# Fitting an antibody to a rhodanese domain-containing protein

One tyrosine stands out at this binding site: it sits on a target helix and is contacted by both chains of the binder, an antibody Fv. The target is a rhodanese domain-containing protein from Campylobacterota, possibly a single domain of it. Nothing here is tested at the bench, and all structures and effects on binding are computed predictions.

Target sequence: MFLKDEWTQEELFRNKKILEKEGIKVVVIDTILKPLETIETITYNPYEMNNYPKNTVFVFYCDTGKTTKERIGYYRKKFPNYKCVSLKGGRAYFRPNFQLSDDE

Starting antibody: VH: QITLKESGPTLVKPTQTLTLTCTFSGFSVTTPGIVVSWIRQPPGKALEWLALITAKDVKINNPSLKSRLTVTKDTSKNQVVLTMTNMDPVDTATYYCARSYGDLAFAYWGQGTLVTVSS VL: DIQMTQSPSSLSTSVGDRVTITCRASQGIFDPLAWYQQKPGKAPKLLIYEASTLQSGVASRFSGSGSGTDFTFTISSLQPEDVATYFCQQTDDVPLTFGQGTKLEIK

A model of the two together, with the target as the first chain:
Amino acid sequence: MFLKDEWTQEELFRNKKILEKEGIKVVVIDTILKPLETIETITYNPYEMNNYPKNTVFVFYCDTGKTTKERIGYYRKKFPNYKCVSLKGGRAYFRPNFQLSDDE
Amino acid sequence: QITLKESGPTLVKPTQTLTLTCTFSGFSVTTPGIVVSWIRQPPGKALEWLALITAKDVKINNPSLKSRLTVTKDTSKNQVVLTMTNMDPVDTATYYCARSYGDLAFAYWGQGTLVTVSS
Amino acid sequence: DIQMTQSPSSLSTSVGDRVTITCRASQGIFDPLAWYQQKPGKAPKLLIYEASTLQSGVASRFSGSGSGTDFTFTISSLQPEDVATYFCQQTDDVPLTFGQGTKLEIK
């Protein structure tokens, strides 16, 4: 998963499951003050986010994914010790009842 | 409605310690993502950022003021408190508290309080 | 520390004119740059954040652009109520720093 700018919702759920089994935290970052249903989100705050373990993956979302995709370079500059990814489709296309077809 | 209000002394003698309180209304100081900053403006001069405190109690001071600054949060009173030691006449300024989300700009400011440091 | 330098320091122009104020960062920042309006005896009012995003409730004649080190604030058609001092501010890194301000007056 090399230098990927975006994850789909399926990729988020699959990668979070895989990485957390390996001890790597995946944190979904709310940039719009609108939590997602069915997954824990943390409000964007760069002063607090630097306290996460260095191998943490931050997955940023906005309303439709456009803004967070465009800002990926900025997030990587701001958080150089972390992997930064944008959620494709953002909150508008997030499906709260989504389940992985292979791992349920 | 979100408001912030600074309170504290308006006159301080040199070498004394200044204590200013920012009281929030309409939001909790523990609201996720909130950052409260203290900012001052000497008469006719530019704004200077002093310190910030976050909802999760991360504290950052302007290094130019070294250890003179302490910022704390009192959640039961919905307040943020600034303490500044060893006041000098050059510290005469209007002191503001301001609120942002993360590294976004400050959309909410208190009215400010003028603090004069004089014998 | 990131220093913010504004130009010009003062400006006098006519109602209806286009106003341009520039702000230069001493090192590159992406777009966490804000513009404020401040009237005498008042706290700053946020106009623009993230270089180009208009704050809610702010008139559309105000705009911002730029990235890296060079940022521009524009009033497309100056109104009488726009007489104020305007400041830029970077929020990219601590210490947070402000420009020295541009005093805008009407002839």
């Amino acid at each position: 998963m090399f230098l990927k700018d975006e994850w789909t919702q399926e990729e988020l759920f699959r990668n979070k499951k895989i990485l957390e089994k390996e001890g790597i935290k995946v944190v979904v970052i709310d940039t719009i003050l609108k939590p997602l249903e069915t997954i824990e989100t943390i409000t964007y705050n760069p002063y607090e986010m630097n306290n996460y373990p260095k191998n943490t993956v931050f997955v940023f979302y906005c309303d439709t994914g456009k803004t967070t995709k465009e800002r990926i370079g900025y997030y990587r500059k701001k958080f150089p010790n972390y992997k930064c990814v944008s959620l494709k489709g953002g909150r508008a296309y997030f499906r709260p009842n989504f389940q992985l077809s292979d791992d349920e | 409605q979100i408001t912030l209000k600074e309170s504290g002394p308006t006159l301080v003698k040199p070498t004394q310690t200044l204590t200013l309180t920012c009281t929030f209304s309409g939001f909790s100081v523990t609201t996720p993502g909130i950052v409260v900053s203290w900012i001052r403006q000497p008469p006719g001069k530019a704004l200077e950022w002093l310190a910030l405190i976050t909802a999760k109690d991360v504290k950052i001071n302007n290094p130019s003021l070294k250890s003179r600054l302490t910022v704390t949060k009192d959640t039961s009173k919905n307040q943020v408190v600034l303490t500044m030691t060893n006041m000098d006449p050059v510290d005469t300024a209007t002191y503001y508290c301001a609120r942002s989300y993360g590294d976004l700009a400050f959309a909410y400011w208190g009215q400010g309080t003028l603090v004069t440091v004089s014998s | 520390d990131i220093q913010m330098t504004q130009s010009p320091s003062s400006l006098s122009t006519s109602v209806g004119d286009r106003v341009t104020i520039t702000c230069r960062a001493s090192q590159g920042i992406f777009d966490p740059l804000a513009w404020y309006q401040q009237k005498p005896g008042k706290a700053p009012k946020l106009l623009i954040y993230e270089a180009s995003t208009l704050q809610s409730g702010v008139a559309s004649r105000f705009s911002g652009s730029g990235s890296g080190t060079d940022f521009t604030f524009t009033i497309s058609s100056l109104q009488p109520e726009d007489v104020a001092t305007y400041f830029c501010q970077q929020t990219d890194d601590v210490p947070l720093t402000f420009g020295q301000g541009t005093k805008l007056e009407i002839k």

Numbering runs sequentially along each chain and follows no antibody scheme. The tyrosine, target Y47, starts out against heavy-chain V35, L52, T54 and I60 and light-chain V94. Its neighbour E48 hydrogen-bonds to the CDR-H2 loop, while CDR-L1 faces a helical stretch of the target carrying R71, Y74, K77 and K78. Each mutant is built from, and compared with, the best design so far, called the template.

## Light-chain P to V at position 32

Q: Light-chain P32, in CDR-L1, rests against target Y74. What does a swap to V do?

A: The mutant ranks better and becomes the template. V32 still touches Y74, whose hydrogen bond passes from heavy-chain D103 to light-chain D92. D92 also gains a salt bridge with target K78. Replacing the rigid proline may let the light chain settle more comfortably against the helix.

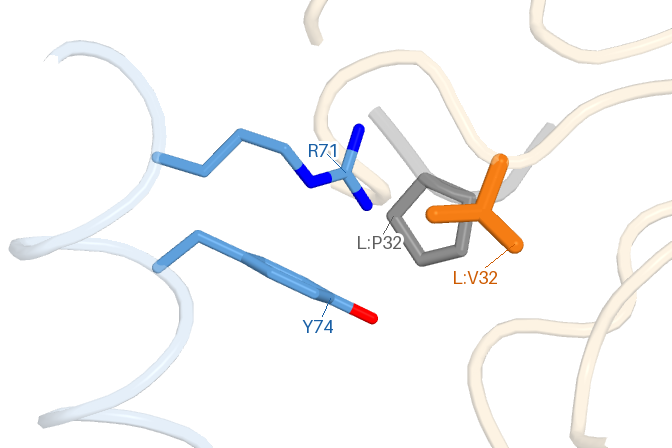
Light-chain P to V at position 32 is shown near target R71 and Y74, with the old side chain gray, the new one orange and target residues blue. Dashes in these pictures mark polar contacts in a single prediction; the description keeps to bonds found in a majority of the models.

## Heavy-chain V to I at position 35; light-chain F to Y at 30 and V to A at 32

Q: Heavy-chain V35, in CDR-H1, contacts target Y47. Light-chain F30 lies against target R71 and Y74, and light-chain V32 against Y74. How do these swaps fare together?

A: They bring a large predicted loss, and the template stays. No reliable pose emerges, so the new contacts are unknown. Isoleucine could crowd Y47 and alanine could leave a gap at Y74, but neither effect is isolated.

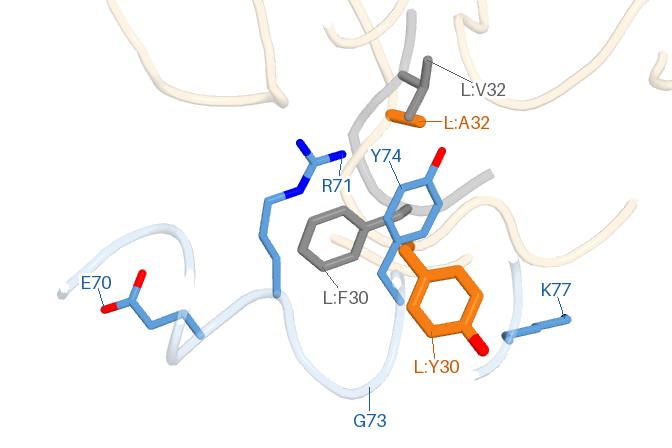
Light-chain F to Y at position 30 and V to A at position 32 appear with target R71, Y74 and K77.

## Heavy-chain G to D at position 33 and K to H at 56; light-chain F to Y at 30

Q: Heavy-chain G33 grazes target T43 and N45, while heavy-chain K56 meets target E48 through packing and a backbone hydrogen bond. Light-chain F30 touches target R71 and Y74. What follows from replacing all three?

A: This mutant ranks far lower and is dropped. It cannot be placed on the target with confidence. A new carboxylate near the acidic E48 is one possible cause, though the swaps cannot be judged separately.

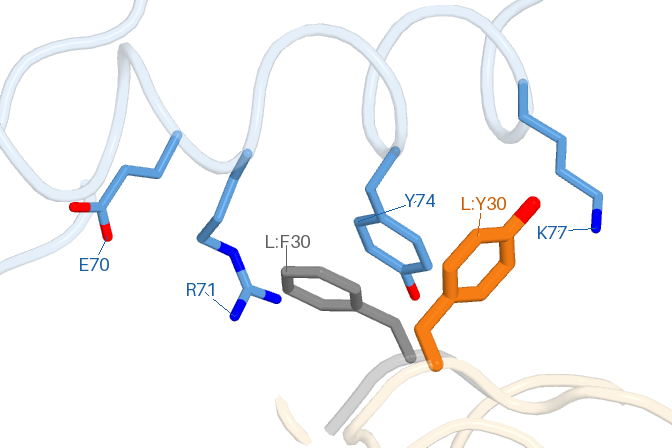
Light-chain F to Y at position 30 is overlaid on the template's pose, near target R71, Y74 and K77.

## Light-chain F to Y at position 30, D to E at 31 and T to G at 53

Q: In the light chain, F30 contacts target R71 and Y74, D31 forms a salt bridge with R71, and T53 in CDR-L2 has no lasting target contact. Is this combination expected to help or hurt?

A: It is expected to hurt, and the template is unchanged. Y30 lies along target G73, Y74 and K77, E31 only brushes R71, and G53 stays out of contact. Position 31 gives up an interaction without gaining another, which may contribute, as may a looser loop around the glycine.

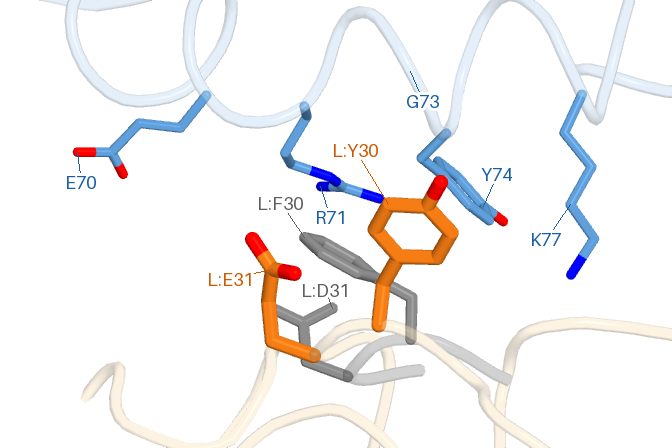
Light-chain F to Y at position 30 and D to E at position 31 are drawn with target R71, G73, Y74 and K77.

## Heavy-chain L to W at position 52

Q: Heavy-chain L52, in CDR-H2, presses against target Y47. How does a large aromatic side chain do here?

A: Predicted affinity is far lower, so L52 stays. With no dependable pose, the reason is an inference: the tryptophan probably needs space that Y47 and the surrounding antibody side chains already fill.

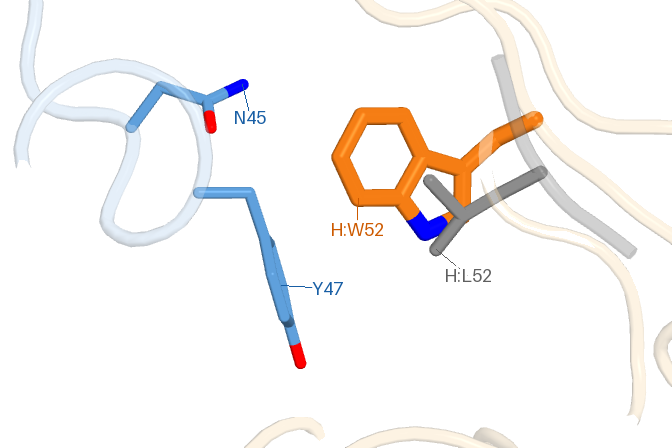
Heavy-chain L to W at position 52 is shown beside target N45 and Y47.

## Heavy-chain G to N at position 102; light-chain D to K at 31 and V to Y at 32

Q: Heavy-chain G102, in CDR-H3, skims target Y44 through Y47. Light-chain D31 pairs with target R71, and light-chain V32 touches target Y74. Where does this mutant rank?

A: It ranks far worse and is set aside, without a trustworthy pose. Lysine puts a positive charge near R71, and the other swaps add bulk close to the target. Any of these could be responsible.

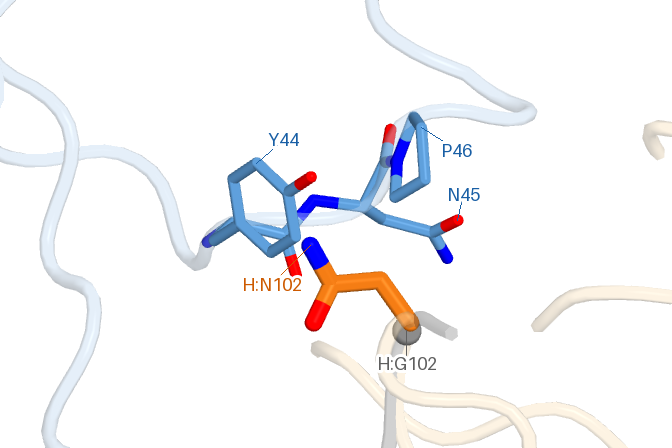
Heavy-chain G to N at position 102 is overlaid on the template's pose, next to target Y44, N45 and P46.

## Light-chain V to Y at position 32

Q: Light-chain V32 sits against target Y74. What happens when it alone becomes Y?

A: The result is a large predicted loss, and V32 is retained. The binding geometry is uncertain, but a space that accepts proline or valine is probably too tight for an aromatic ring. This swap could by itself account for the previous mutant's loss, although that does not clear the other two.

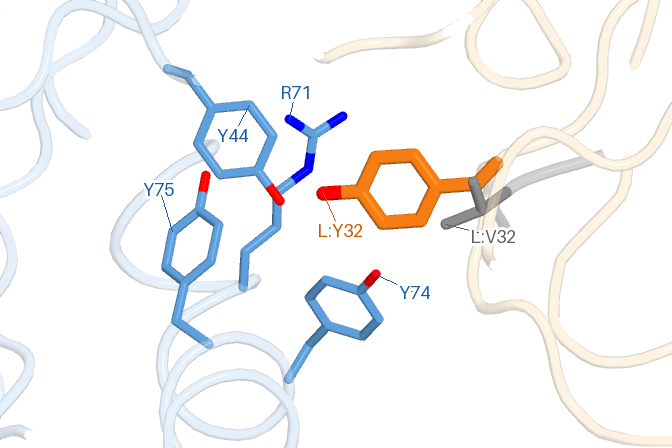
Light-chain V to Y at position 32 appears among target Y44, R71, Y74 and Y75.

## Heavy-chain G to Y at position 102

Q: Heavy-chain G102 makes only glancing contact with target Y44 through Y47. What is the effect of giving it a tyrosine side chain?

A: The swap is expected to hurt badly, and the template keeps G102. No convincing pose is found. Glycine probably lets CDR-H3 pass close to the target, or adopt a shape that other residues resist. Light contact need not mean spare room.

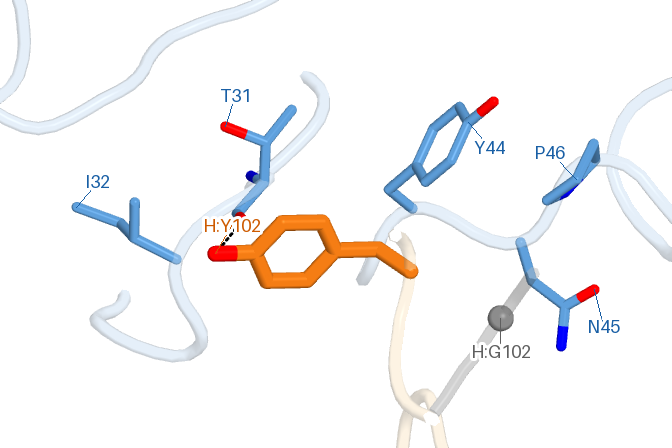
Heavy-chain G to Y at position 102 is drawn with target T31, I32, Y44, N45 and P46.

## Heavy-chain T to D at position 54

Q: Heavy-chain T54, in CDR-H2, touches target Y47 and E48 and hydrogen-bonds to E48. How does the similarly sized D compare?

A: It ranks far lower, so T54 remains. The mutant has no reliable pose, but chemistry suggests a cause. Threonine's hydroxyl can donate a hydrogen bond to E48, whereas aspartate would bring two negative charges together.

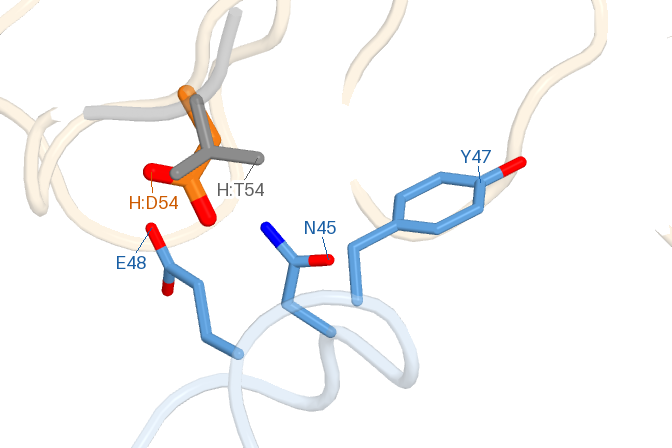
Heavy-chain T to D at position 54 is overlaid on the template's pose, near target N45, Y47 and E48.

## Light-chain D to F at position 31

Q: Light-chain D31 forms a salt bridge with target R71. What comes of trading its charge for an aromatic ring?

A: Predicted affinity is higher, and this mutant becomes the template. F31 lies against both R71 and Y74, while light-chain F30 shifts from target R71 to K77. Heavy-chain D103 loses its hydrogen bond and packing with target Y44. Burying a ring plausibly outweighs the lost salt bridge, especially as R71 still has light-chain E50 as a charged partner.

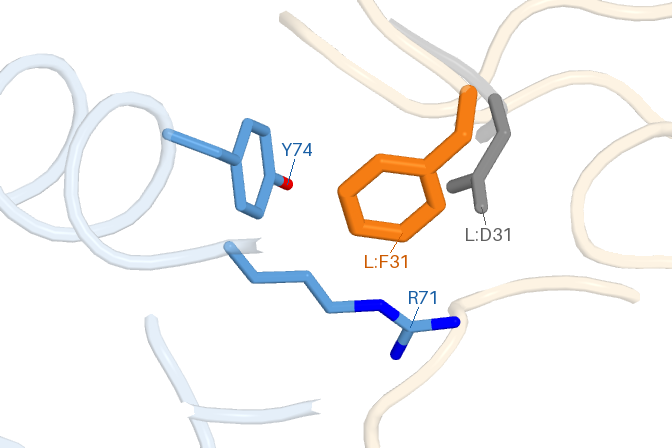
Light-chain D to F at position 31 is shown with target R71 and Y74.

## Light-chain F to Y at position 30

Q: Light-chain F30 now rests on target Y74 and K77. What does the swap to Y do on its own?

A: The ranking is about level, and the template stays. Y30 touches the same residues, suggesting that the ring does the work and the hydroxyl adds little.

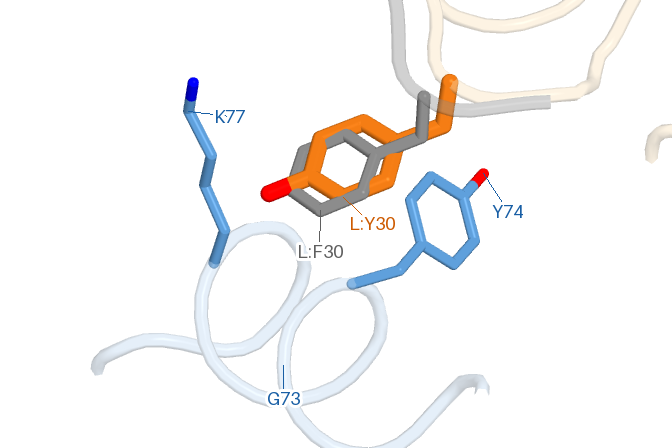
Light-chain F to Y at position 30 appears beside target G73, Y74 and K77.

## Heavy-chain T to S at position 30

Q: Heavy-chain T30, in CDR-H1, has no consistent contact with the target. Does removing its methyl group matter?

A: Predicted affinity is essentially unchanged, and the swap is not kept. S30 also stays clear of the target, which probably explains the indifference.

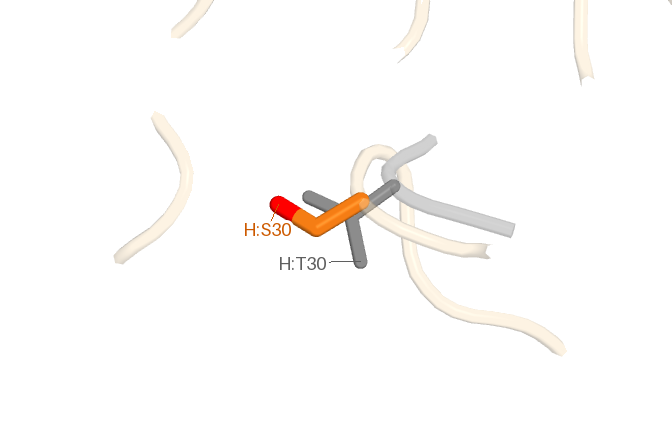
Heavy-chain T to S at position 30 is shown with no target residue near enough to draw.

## Heavy-chain A to G at position 105; light-chain F to Y at 30 and V to T at 94

Q: Heavy-chain A105, in CDR-H3, makes no stable target contact. Light-chain F30 touches target Y74 and K77, and light-chain V94, in CDR-L3, touches target Y47. How does this set of swaps rank?

A: It ranks higher, and all three enter the template. G105 remains out of contact, while Y30 and T94 keep their predecessors' partners. The new contacts lie elsewhere: target Y47 gains packing from heavy-chain D103 and a backbone hydrogen bond with light-chain T91, and light-chain D92 hydrogen-bonds to target Y74. A small adjustment of CDR-H3 and CDR-L3 is a plausible cause, since Y30 alone is neutral, but no single swap can take the credit.

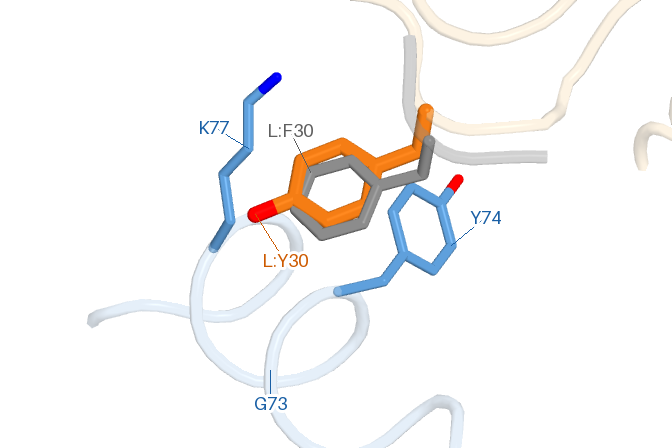
Light-chain F to Y at position 30 is drawn against target G73, Y74 and K77.

## Light-chain Y to I at position 30

Q: Light-chain Y30 spans target Y74 and K77. What happens with a branched aliphatic side chain in its place?

A: The swap gives a predicted loss, so Y30 stays. I30 touches Y74 but not K77, and a new contact between light-chain L96 and target Y47 does not compensate. A ring seems to provide the reach needed to cover both helix residues.

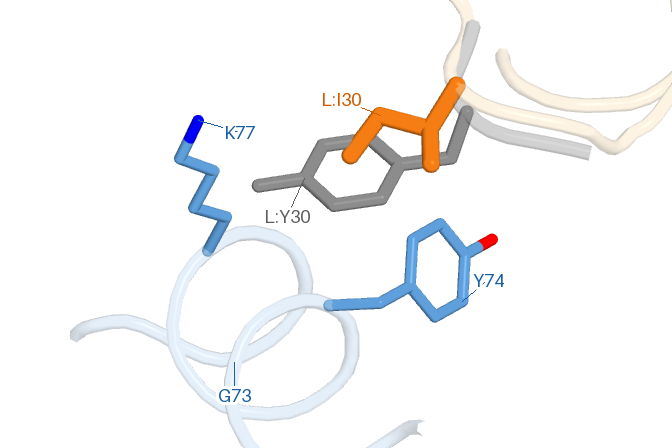
Light-chain Y to I at position 30 is shown near target G73, Y74 and K77.

## Light-chain T to S at position 91

Q: Light-chain T91, in CDR-L3, has a backbone hydrogen bond with target Y47. How does the smaller S fare?

A: It ranks about the same, and T91 is retained. S91 only grazes Y47, and light-chain D92 loses its hydrogen bond to target Y74. These contacts do not explain the level result, though it hints that neither bond is decisive.

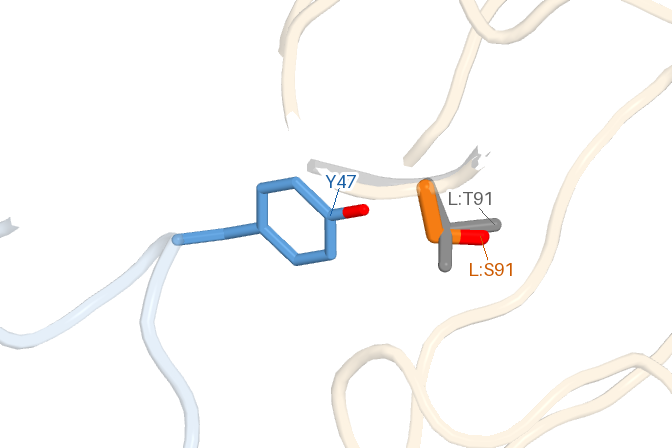
Light-chain T to S at position 91 appears with target Y47.

## Light-chain T to N at position 53

Q: Light-chain T53 has no steady partner on the target. What does an amide side chain change?

A: There is no clear predicted gain or loss, and the template stays. N53 finds no partner either, so the interface probably has little stake in this polar exchange.

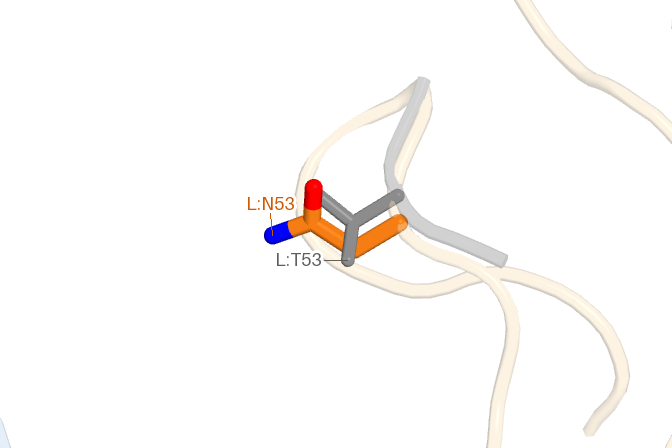
Light-chain T to N at position 53 is shown with no target residue within drawing range.

## Heavy-chain G to Y at position 33 and K to H at 56; light-chain Y to L at 30

Q: Heavy-chain G33 brushes target T43 and N45, and heavy-chain K56 holds target E48 through packing and a backbone hydrogen bond. Light-chain Y30 covers target Y74 and K77. What is the net effect of these swaps?

A: Predicted affinity is lower, and the template stands. Y33 reaches target L33 and T43, H56 adds a hydrogen bond to E48, and light-chain L96 meets target Y47. However, L30 misses K77, and light-chain F31 loses Y74. The CDR-L1 losses may outweigh the additions, consistent with the isoleucine mutant, though the heavy-chain swaps could also contribute.

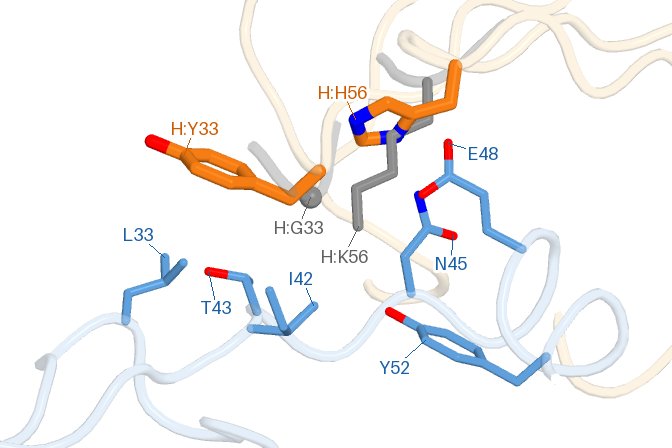
Heavy-chain G to Y at position 33 and K to H at position 56 are drawn with target L33, T43, N45 and E48.

## What this target wants from a binder

The best design overall carries heavy-chain A to G at position 105, together with light-chain F to Y at position 30, D to F at 31, P to V at 32 and V to T at 94. It ranks far better than the starting antibody, and its interface is predicted with moderate confidence.

Final antibody: VH: QITLKESGPTLVKPTQTLTLTCTFSGFSVTTPGIVVSWIRQPPGKALEWLALITAKDVKINNPSLKSRLTVTKDTSKNQVVLTMTNMDPVDTATYYCARSYGDLGFAYWGQGTLVTVSS VL: DIQMTQSPSSLSTSVGDRVTITCRASQGIYFVLAWYQQKPGKAPKLLIYEASTLQSGVASRFSGSGSGTDFTFTISSLQPEDVATYFCQQTDDTPLTFGQGTKLEIK

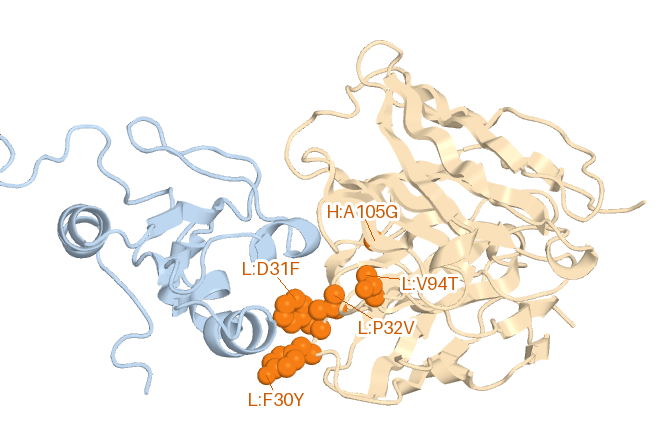
The whole final complex is shown with the target pale blue, the binder pale orange and the side chains that differ from the start as orange spheres.

Along the target helix bearing R71, Y74 and K77, the predictions favor aromatic rings at light-chain positions 30 (F or Y) and 31 (F), with a compact V at 32. Acidic light-chain E50 and D92 flank this patch and pair with target R71 and K78, although neither is varied here.

Around target Y47, the favored design packs modestly sized side chains: heavy-chain V35, L52 and D103 and light-chain T94. Target E48 is held by CDR-H2, where the predictions prefer a neutral hydrogen-bond donor, heavy-chain T54, to an acid. In CDR-H3, Y101 covers target L33, and the neighbouring G102 appears best left small.

The predictions disfavor bulky rings at heavy-chain 52 and 102 or light-chain 32, a negative charge at heavy-chain 54, and an aliphatic replacement for the ring at light-chain 30. Mild polar swaps away from the interface are expected to change little.